User: The target is the archaeal molybdenum cofactor biosynthesis protein MoaE: MIRVTKNDFSVEEELRHLKNPSVGGIVTFVGVVRAESEERLVDSMEIEVYPEMAEKQLQIIRGEAIKKFSVEEILIVHRYGDLMVGDNIVLIAVSARHRDSAFDACRYVIDELKKRVPIWKKEHTPTGACWVEVGRPDEN

The starting minibinder is: SIDAFLAIMNKKEGRELFEAVLKYVMAEENIEEEEKELIKKLRKFGFSEEEIEIIEEEAKEMREWRKERRAKNQ

Predicted structure:
Amino acid sequence: MIRVTKNDFSVEEELRHLKNPSVGGIVTFVGVVRAESEERLVDSMEIEVYPEMAEKQLQIIRGEAIKKFSVEEILIVHRYGDLMVGDNIVLIAVSARHRDSAFDACRYVIDELKKRVPIWKKEHTPTGACWVEVGRPDEN
Amino acid sequence: SIDAFLAIMNKKEGRELFEAVLKYVMAEENIEEEEKELIKKLRKFGFSEEEIEIIEEEAKEMREWRKERRAKNQ
């Protein structure tokens, strides 16, 4: 389940999509806008995305992770647009029968998302704005 | 097409490849020079001329989409 959207989302509401009798665990990662990035104070963040390409690449990454780790389902919701400090950026949620598979798949999806999904971020600070390059480590 | 672009790009491991494409997509000056640099990097990655053409065409579409989106938001 993949969604690239301007809209905020509820983690609790999204997680209801993953529950069923065969699921033994759900592992989640929630990326949020931090007040500090690389020793700079951050006021806000603008996220740009090419939605169709981002959705297609996320579907590929999801498919790879399901096949590689044999998990039940992977939910990815990624926001774009204008975000404030503390806003949710991304939810990755993995449901699996066993927790080890869920953790491994979640880690894979996070790492591959940062490498391969064309999402670029501009951080607004008191002194100006800076685009964060694709593939740079971000703390989220 | 987006599908063809992704299939080709995913053949090579590396955030360097996506970074090179996005550098061209985000360029605001010297666009012809940035395009030439992208093509040079794609050859260095070992893509065929046919694959490079597909990557370049989609990168140009990304630039146009981004330009139109930013114009609407301004």
């Amino acid at each position: 389940m993949i969604r690239v959207t301007k809209n905020d989302f509820s983690v609790e509401e999204e997680l209801r999509h993953l529950k069923n009798p065969s699921v033994g665990g759900i592992v989640t990662f929630v990326g949020v806008v931090r007040a500090e990035s690389e020793e700079r104070l951050v006021d806000s963040m603008e996220i740009e995305v090419y939605p169709e390409m981002a959705e297609k690449q996320l579907q590929i990454i999801r498919g790879e992770a399901i096949k590689k780790f044999s998990v039940e389902e992977i939910l990815i919701v990624h926001r774009y647009g204008d975000l404030m400090v503390g806003d949710n950026i991304v939810l990755i949620a993995v449901s699996a029968r066993h927790r080890d598979s869920a953790f491994d798949a979640c880690r894979y999806v996070i790492d591959e998302l940062k490498k391969r999904v064309p999402i670029w971020k501009k951080e607004h600070t008191p002194t100006g704005a800076c685009w964060v390059e694709v593939g740079r480590p971000d703390e989220n | 097409s987006i599908d063809a672009f992704l299939a080709i790009m995913n053949k090579k491991e590396g955030r360097e490849l996506f970074e090179a494409v996005l550098k061209y997509v985000m360029a605001e000056e010297n666009i012809e020079e940035e395009e030439k640099e992208l093509i040079k990097k794609l050859r260095k990655f070992g893509f065929s001329e046919e694959e490079i053409e597909i990557i370049e065409e989609e990168a140009k579409e990304m630039r146009e989409w981004r330009k139109e989106r930013r114009a609407k938001n301004q």

Where do they meet?

Reply: Binder helix 1 lies against target Met53, Lys56 and Gln57, helix 2 against Arg116, Trp120 and Trp131, and helix 4 against Glu48 and Tyr50. Every structure and binding outcome here is computed, not measured.

User: What does the binder change R69Y do?

Reply: Arg69 sits near the like charge of target Lys6. The variant is predicted to bind better and becomes the parent, the design to build on and compare against. Tyr69 rests against target Lys6, Glu48 and Tyr80, and binder Asn73 gains a hydrogen bond to Lys6. Trading repulsion for packing probably helps.

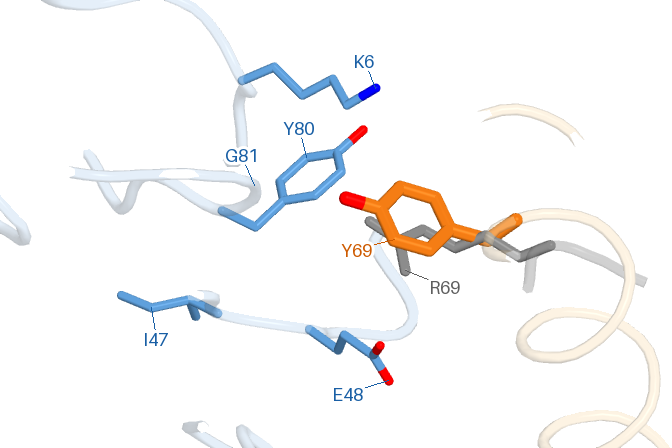
R69Y, with the old side chain gray, the new one orange, and target residues including Lys6, Glu48 and Tyr80 blue. Throughout, dashed lines are the polar contacts of just the one model drawn; some don't hold up in repeat predictions, and the text doesn't count them.

User: What about I2K with F18W?

Reply: Ile2 touches target Tyr50, Glu52, Met53 and Lys56; Phe18 touches Arg116 and Pro118. The pair underperforms in silico. Hydrogen bonds form to target Tyr50 and the Arg116 backbone, but binder Glu58 and Met62 leave target Met53, which may cost more.

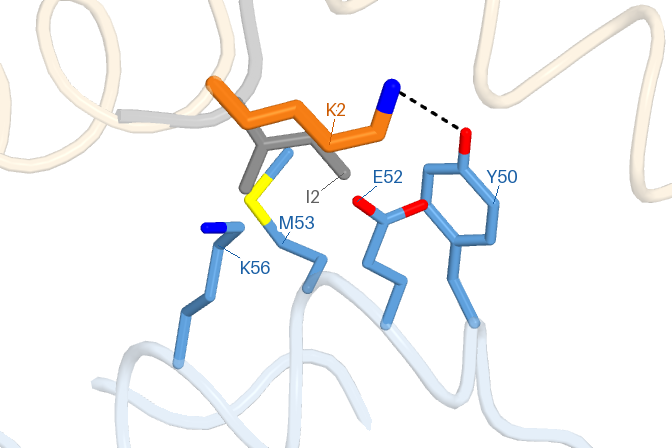
I2K beside target Tyr50, Glu52, Met53 and Lys56.

User: And I2F, F18E and L22I?

Reply: Ile2 and Phe18 sit as before, and Leu22 contacts target Pro118, Trp120 and Val134. The calculation strongly disfavors this variant. Glu18 forms a salt bridge with target Arg116, but Ile22 loses leucine's contacts, so poorer hydrophobic packing may contribute.

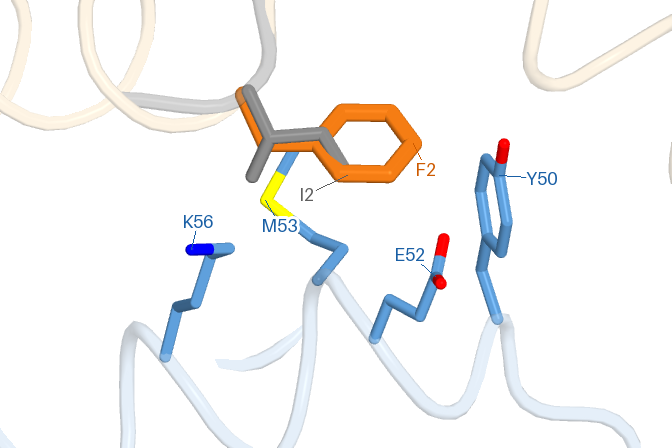
I2F near target Tyr50, Glu52 and Met53.

User: How do V25L and E58D fare?

Reply: Val25 grazes target Trp120, and Glu58 lies against Met53. The variant is predicted to bind far worse. Leu25 settles onto Trp120, but Asp58 has no steady contact, perhaps because it is too short.

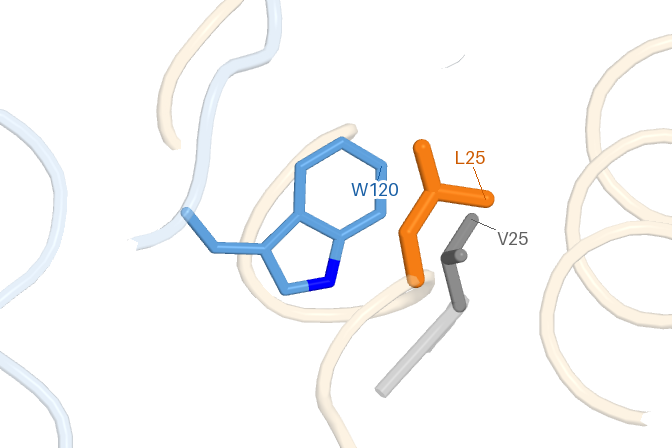
V25L beside target Trp120.

User: What of I2M, F5Y and M62Y?

Reply: Ile2, Phe5 and Met62 surround target Met53, with Met62 also reaching Tyr50 and Pro118. Together the changes are predicted to be very harmful. The new residues still touch Met53, but Met2 loses target Glu52 and Lys56, and Tyr62 loses Pro118, suggesting a poorer fit.

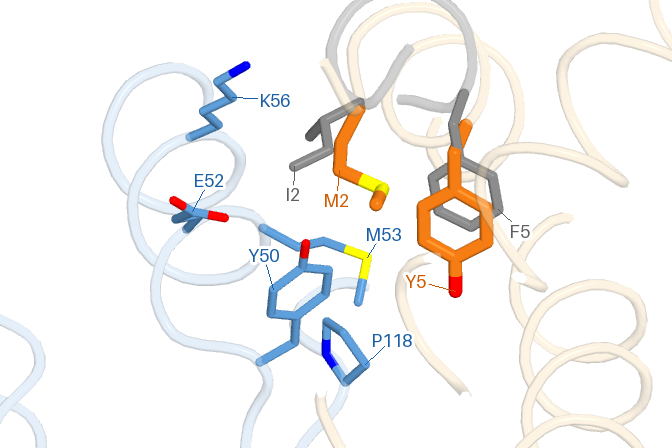
I2M and F5Y around target Tyr50 and Met53.

User: And L6H, N10T and R70Y?

Reply: Leu6 nestles among target Met53, Lys56, Gln57 and Ile60. Asn10 hydrogen-bonds to target Gln57 and Arg116, and Arg70 pairs with Glu48. The variant underperforms badly in silico. It cannot be placed reliably, so no single change can be blamed.

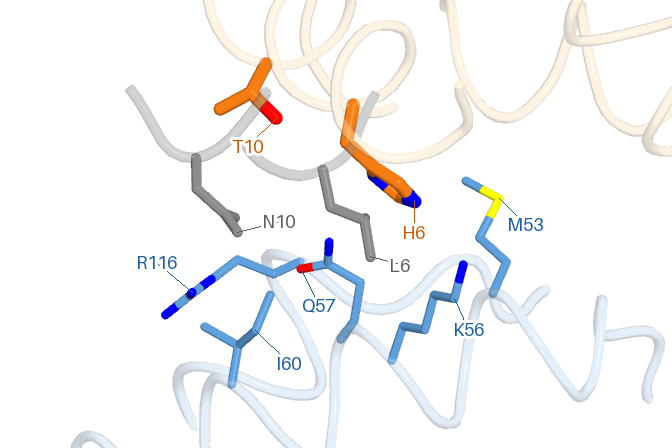
L6H and N10T near target Gln57, Ile60 and Arg116.

User: What about N10Q, V25I and N73G?

Reply: Asn10 bonds to target Gln57 and Arg116, Val25 grazes Trp120, and Asn73 bonds to Lys6. The set is strongly disfavored by the calculation. Gln10 keeps its bonds and Ile25 meets Trp120, but Gly73 loses its bond, and binder Tyr69 leaves target Lys6 and Tyr80. The end of helix 4 may loosen.

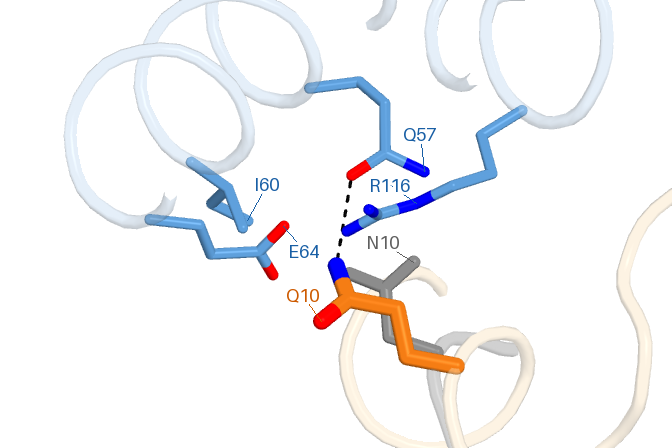
N10Q among target Gln57, Ile60 and Arg116.

User: And D3N with G14K?

Reply: Asp3 forms a salt bridge with target Lys56, while Gly14 skims Lys115 and Arg116. This variant is predicted to bind far worse, with no dependable placement. Losing the bridge or adding positive charge beside a basic patch could be responsible.

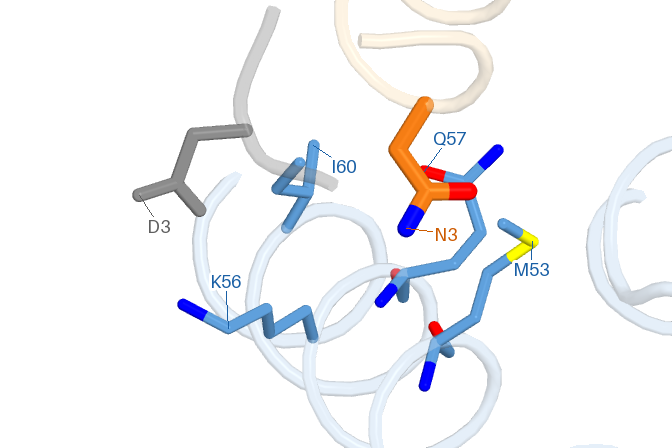
D3N, overlaid on the parent's pose, near target Lys56.

User: What do E19K, L22R and Y24F do?

Reply: Glu19 touches target Val134, Leu22 touches Pro118, Trp120 and Val134, and Tyr24 has no steady contact. The variant outperforms in silico and becomes the parent. Arg22 retains Trp120 and Val134 and hydrogen-bonds to the target's Val132 backbone, while binder Glu58 bonds to target Tyr50. Lys19 and Phe24 make no lasting contact. The new bonds may help, though no change is tested alone.

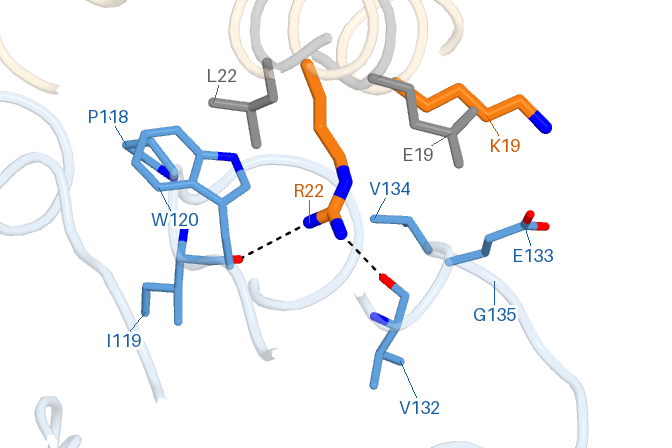
L22R and E19K near target Trp120, Val132 and Val134.

User: How about M26R with W65Y?

Reply: Met26 lies against target Trp120 and Trp131, and Trp65 against Val49, Tyr50 and Pro51. The calculation favors this pair, making it the parent. Arg26 keeps both tryptophans and adds a salt bridge to target Glu133, while Tyr65 keeps Tyr50 and Pro51. Binder Arg22 switches its hydrogen bonding to target Trp120 and the backbone of Lys114 and Lys115. Arginine plausibly suits this patch because its stem packs while its tip reaches polar partners.

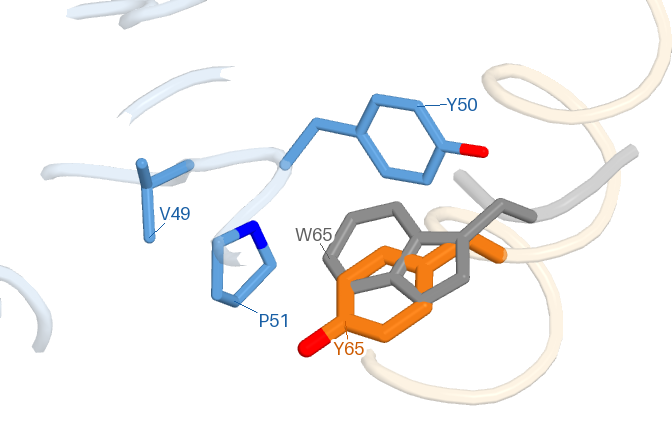
W65Y beside target Val49, Tyr50 and Pro51.

User: And K19L, R22L and R70F?

Reply: Lys19 brushes target Lys115, Arg22 makes those hydrogen bonds, and Arg70 pairs with target Glu48. The changes are predicted to be very harmful. No reliable complex emerges, possibly because hydrophobic side chains cannot replace the polar links.

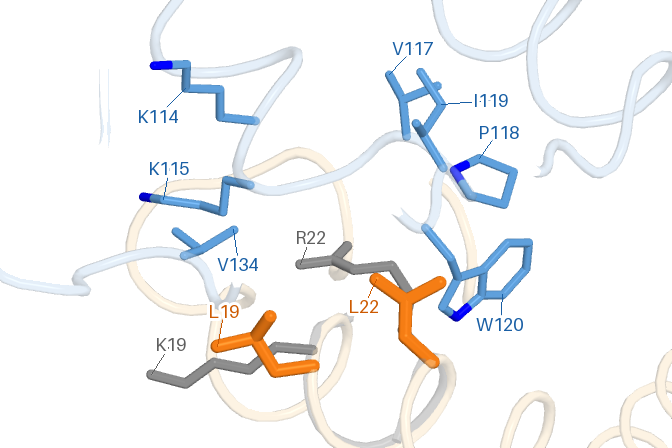
R22L and K19L, overlaid on the parent's pose, near target Lys114, Lys115 and Trp120.

User: What about M62Y alone?

Reply: Met62 contacts target Tyr50 and Met53. The variant is predicted to bind worse. Tyr62 keeps Tyr50 but trades Met53 for target Pro118 and Trp120; flexible methionine probably fits this space better.

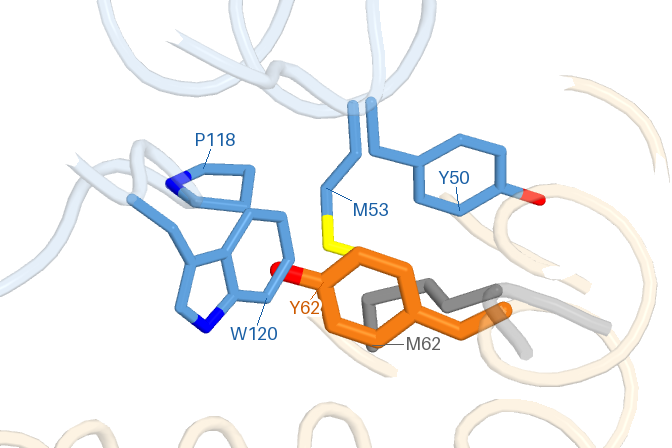
M62Y among target Tyr50, Met53, Pro118 and Trp120.

User: And R22M, K41E and Y65W?

Reply: Arg22 bonds to the target's Lys114 and Lys115 backbone, Lys41 has no steady contact, and Tyr65 touches target Tyr50 and Pro51. This variant underperforms in silico. Met22 touches target Pro118 and Trp120, and Trp65 regains Val49. However, arginine's side-chain bonds vanish, as does binder Glu16's salt bridge to Lys115, which may outweigh the added packing.

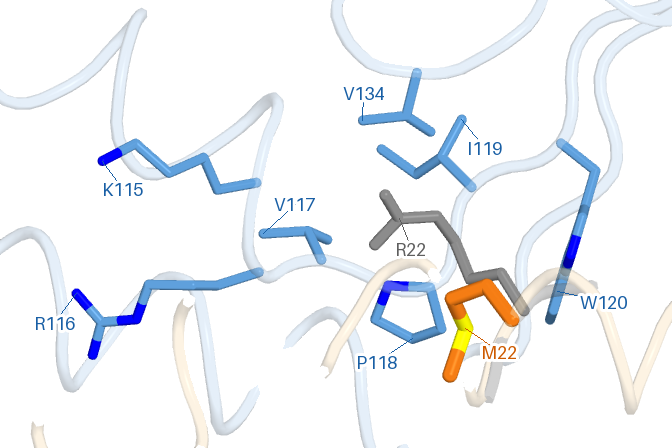
R22M near target Lys115, Pro118 and Trp120.

User: How do M62W and R70N fare?

Reply: Met62 rests on target Tyr50 and Met53, and Arg70 pairs with Glu48. The calculation strongly disfavors the variant. Trp62 adds target Pro118, but Asn70 hardly reaches Glu48, and binder Arg22's bonds rearrange. Either the added bulk or the lost salt bridge could matter.

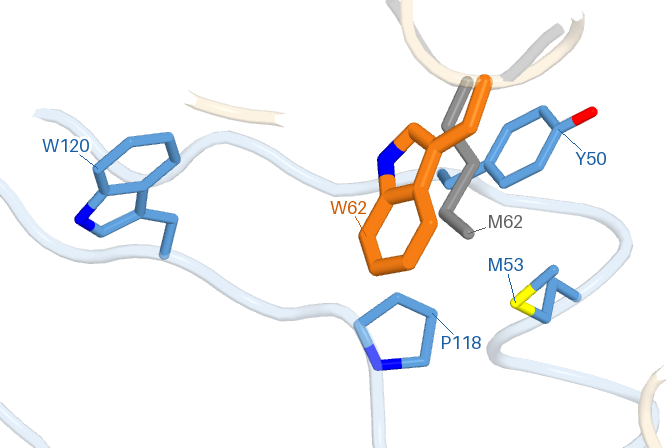
M62W among target Tyr50, Met53 and Pro118.

User: What about F5Y alone?

Reply: Phe5 touches target Met53. The change is predicted to be harmless but no improvement, so the parent stays. Tyr5 makes the same contact, suggesting that either ring serves.

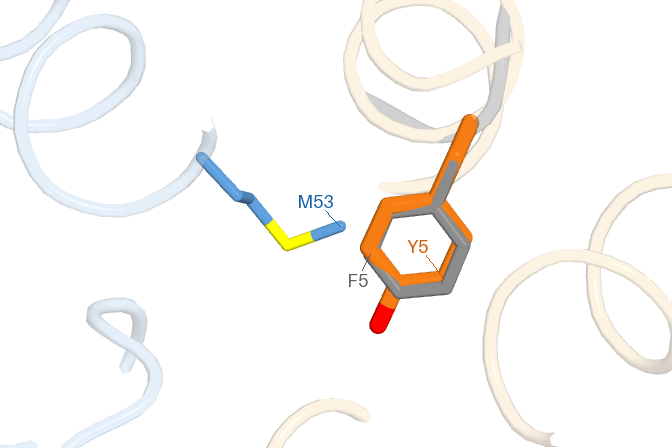
F5Y beside target Met53.

User: And D3A with R26N?

Reply: Asp3 pairs with target Lys56, while Arg26 contacts Trp120, Trp131 and Glu133. The variant is predicted to bind far worse and has no trustworthy placement. Each change removes a salt-bridging charge, so either could contribute.

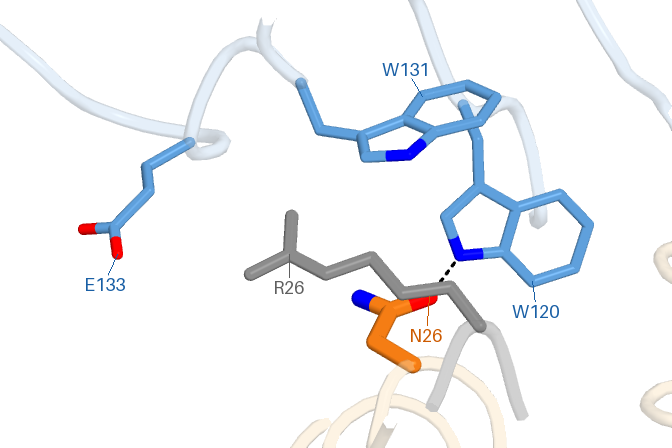
R26N near target Trp120, Trp131 and Glu133.

User: What does D3S do?

Reply: It replaces the acid paired with target Lys56. The variant underperforms severely in silico and cannot be placed confidently. This change isolates Asp3, and every variant neutralizing it fares similarly, so its salt bridge probably helps position helix 1.

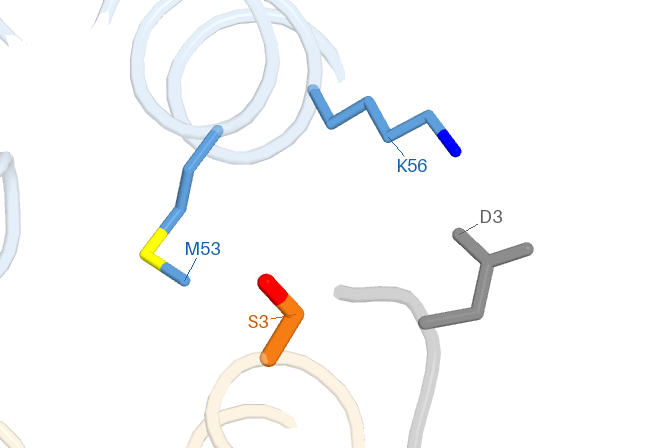
D3S, overlaid on the parent's pose, near target Met53 and Lys56.

User: Which design is best overall?

Reply: The one carrying E19K, L22R, Y24F, M26R, W65Y and R69Y, which is predicted to bind far better than the start: SIDAFLAIMNKKEGRELFKAVRKFVRAEENIEEEEKELIKKLRKFGFSEEEIEIIEEEAKEMREYRKEYRAKNQ

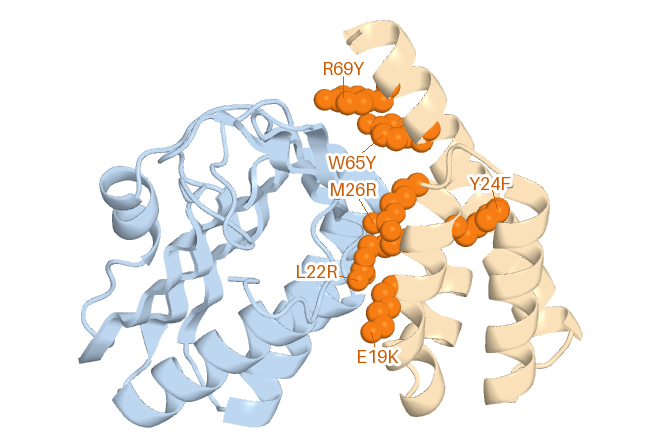
The final complex, with the target pale blue, the binder pale orange, and side chains that differ from the start as orange spheres.

User: What does this target want from a binder?

Reply: The predictions favor a hydrophobic cluster around target Met53, made of binder Ile2, Leu6, a flexible Met62 and an aromatic ring at position 5. Around it they favor matched polar partners: binder Asp3 for target Lys56, Asn10 for Gln57 and Arg116, Glu58 for Tyr50, and Arg66 and Arg70 for Glu48. Near target Trp120, they favor arginines at binder positions 22 and 26, which both pack and bond. Near target Lys6, they favor binder Tyr69, supported by Asn73.

Single changes argue against removing the acid at binder position 3, putting tyrosine at 62, or keeping arginine at 69. Combined changes suggest, less certainly, avoiding hydrophobic replacements for Arg22 and Arg70, and shorter side chains at 26, 58, 70 and 73.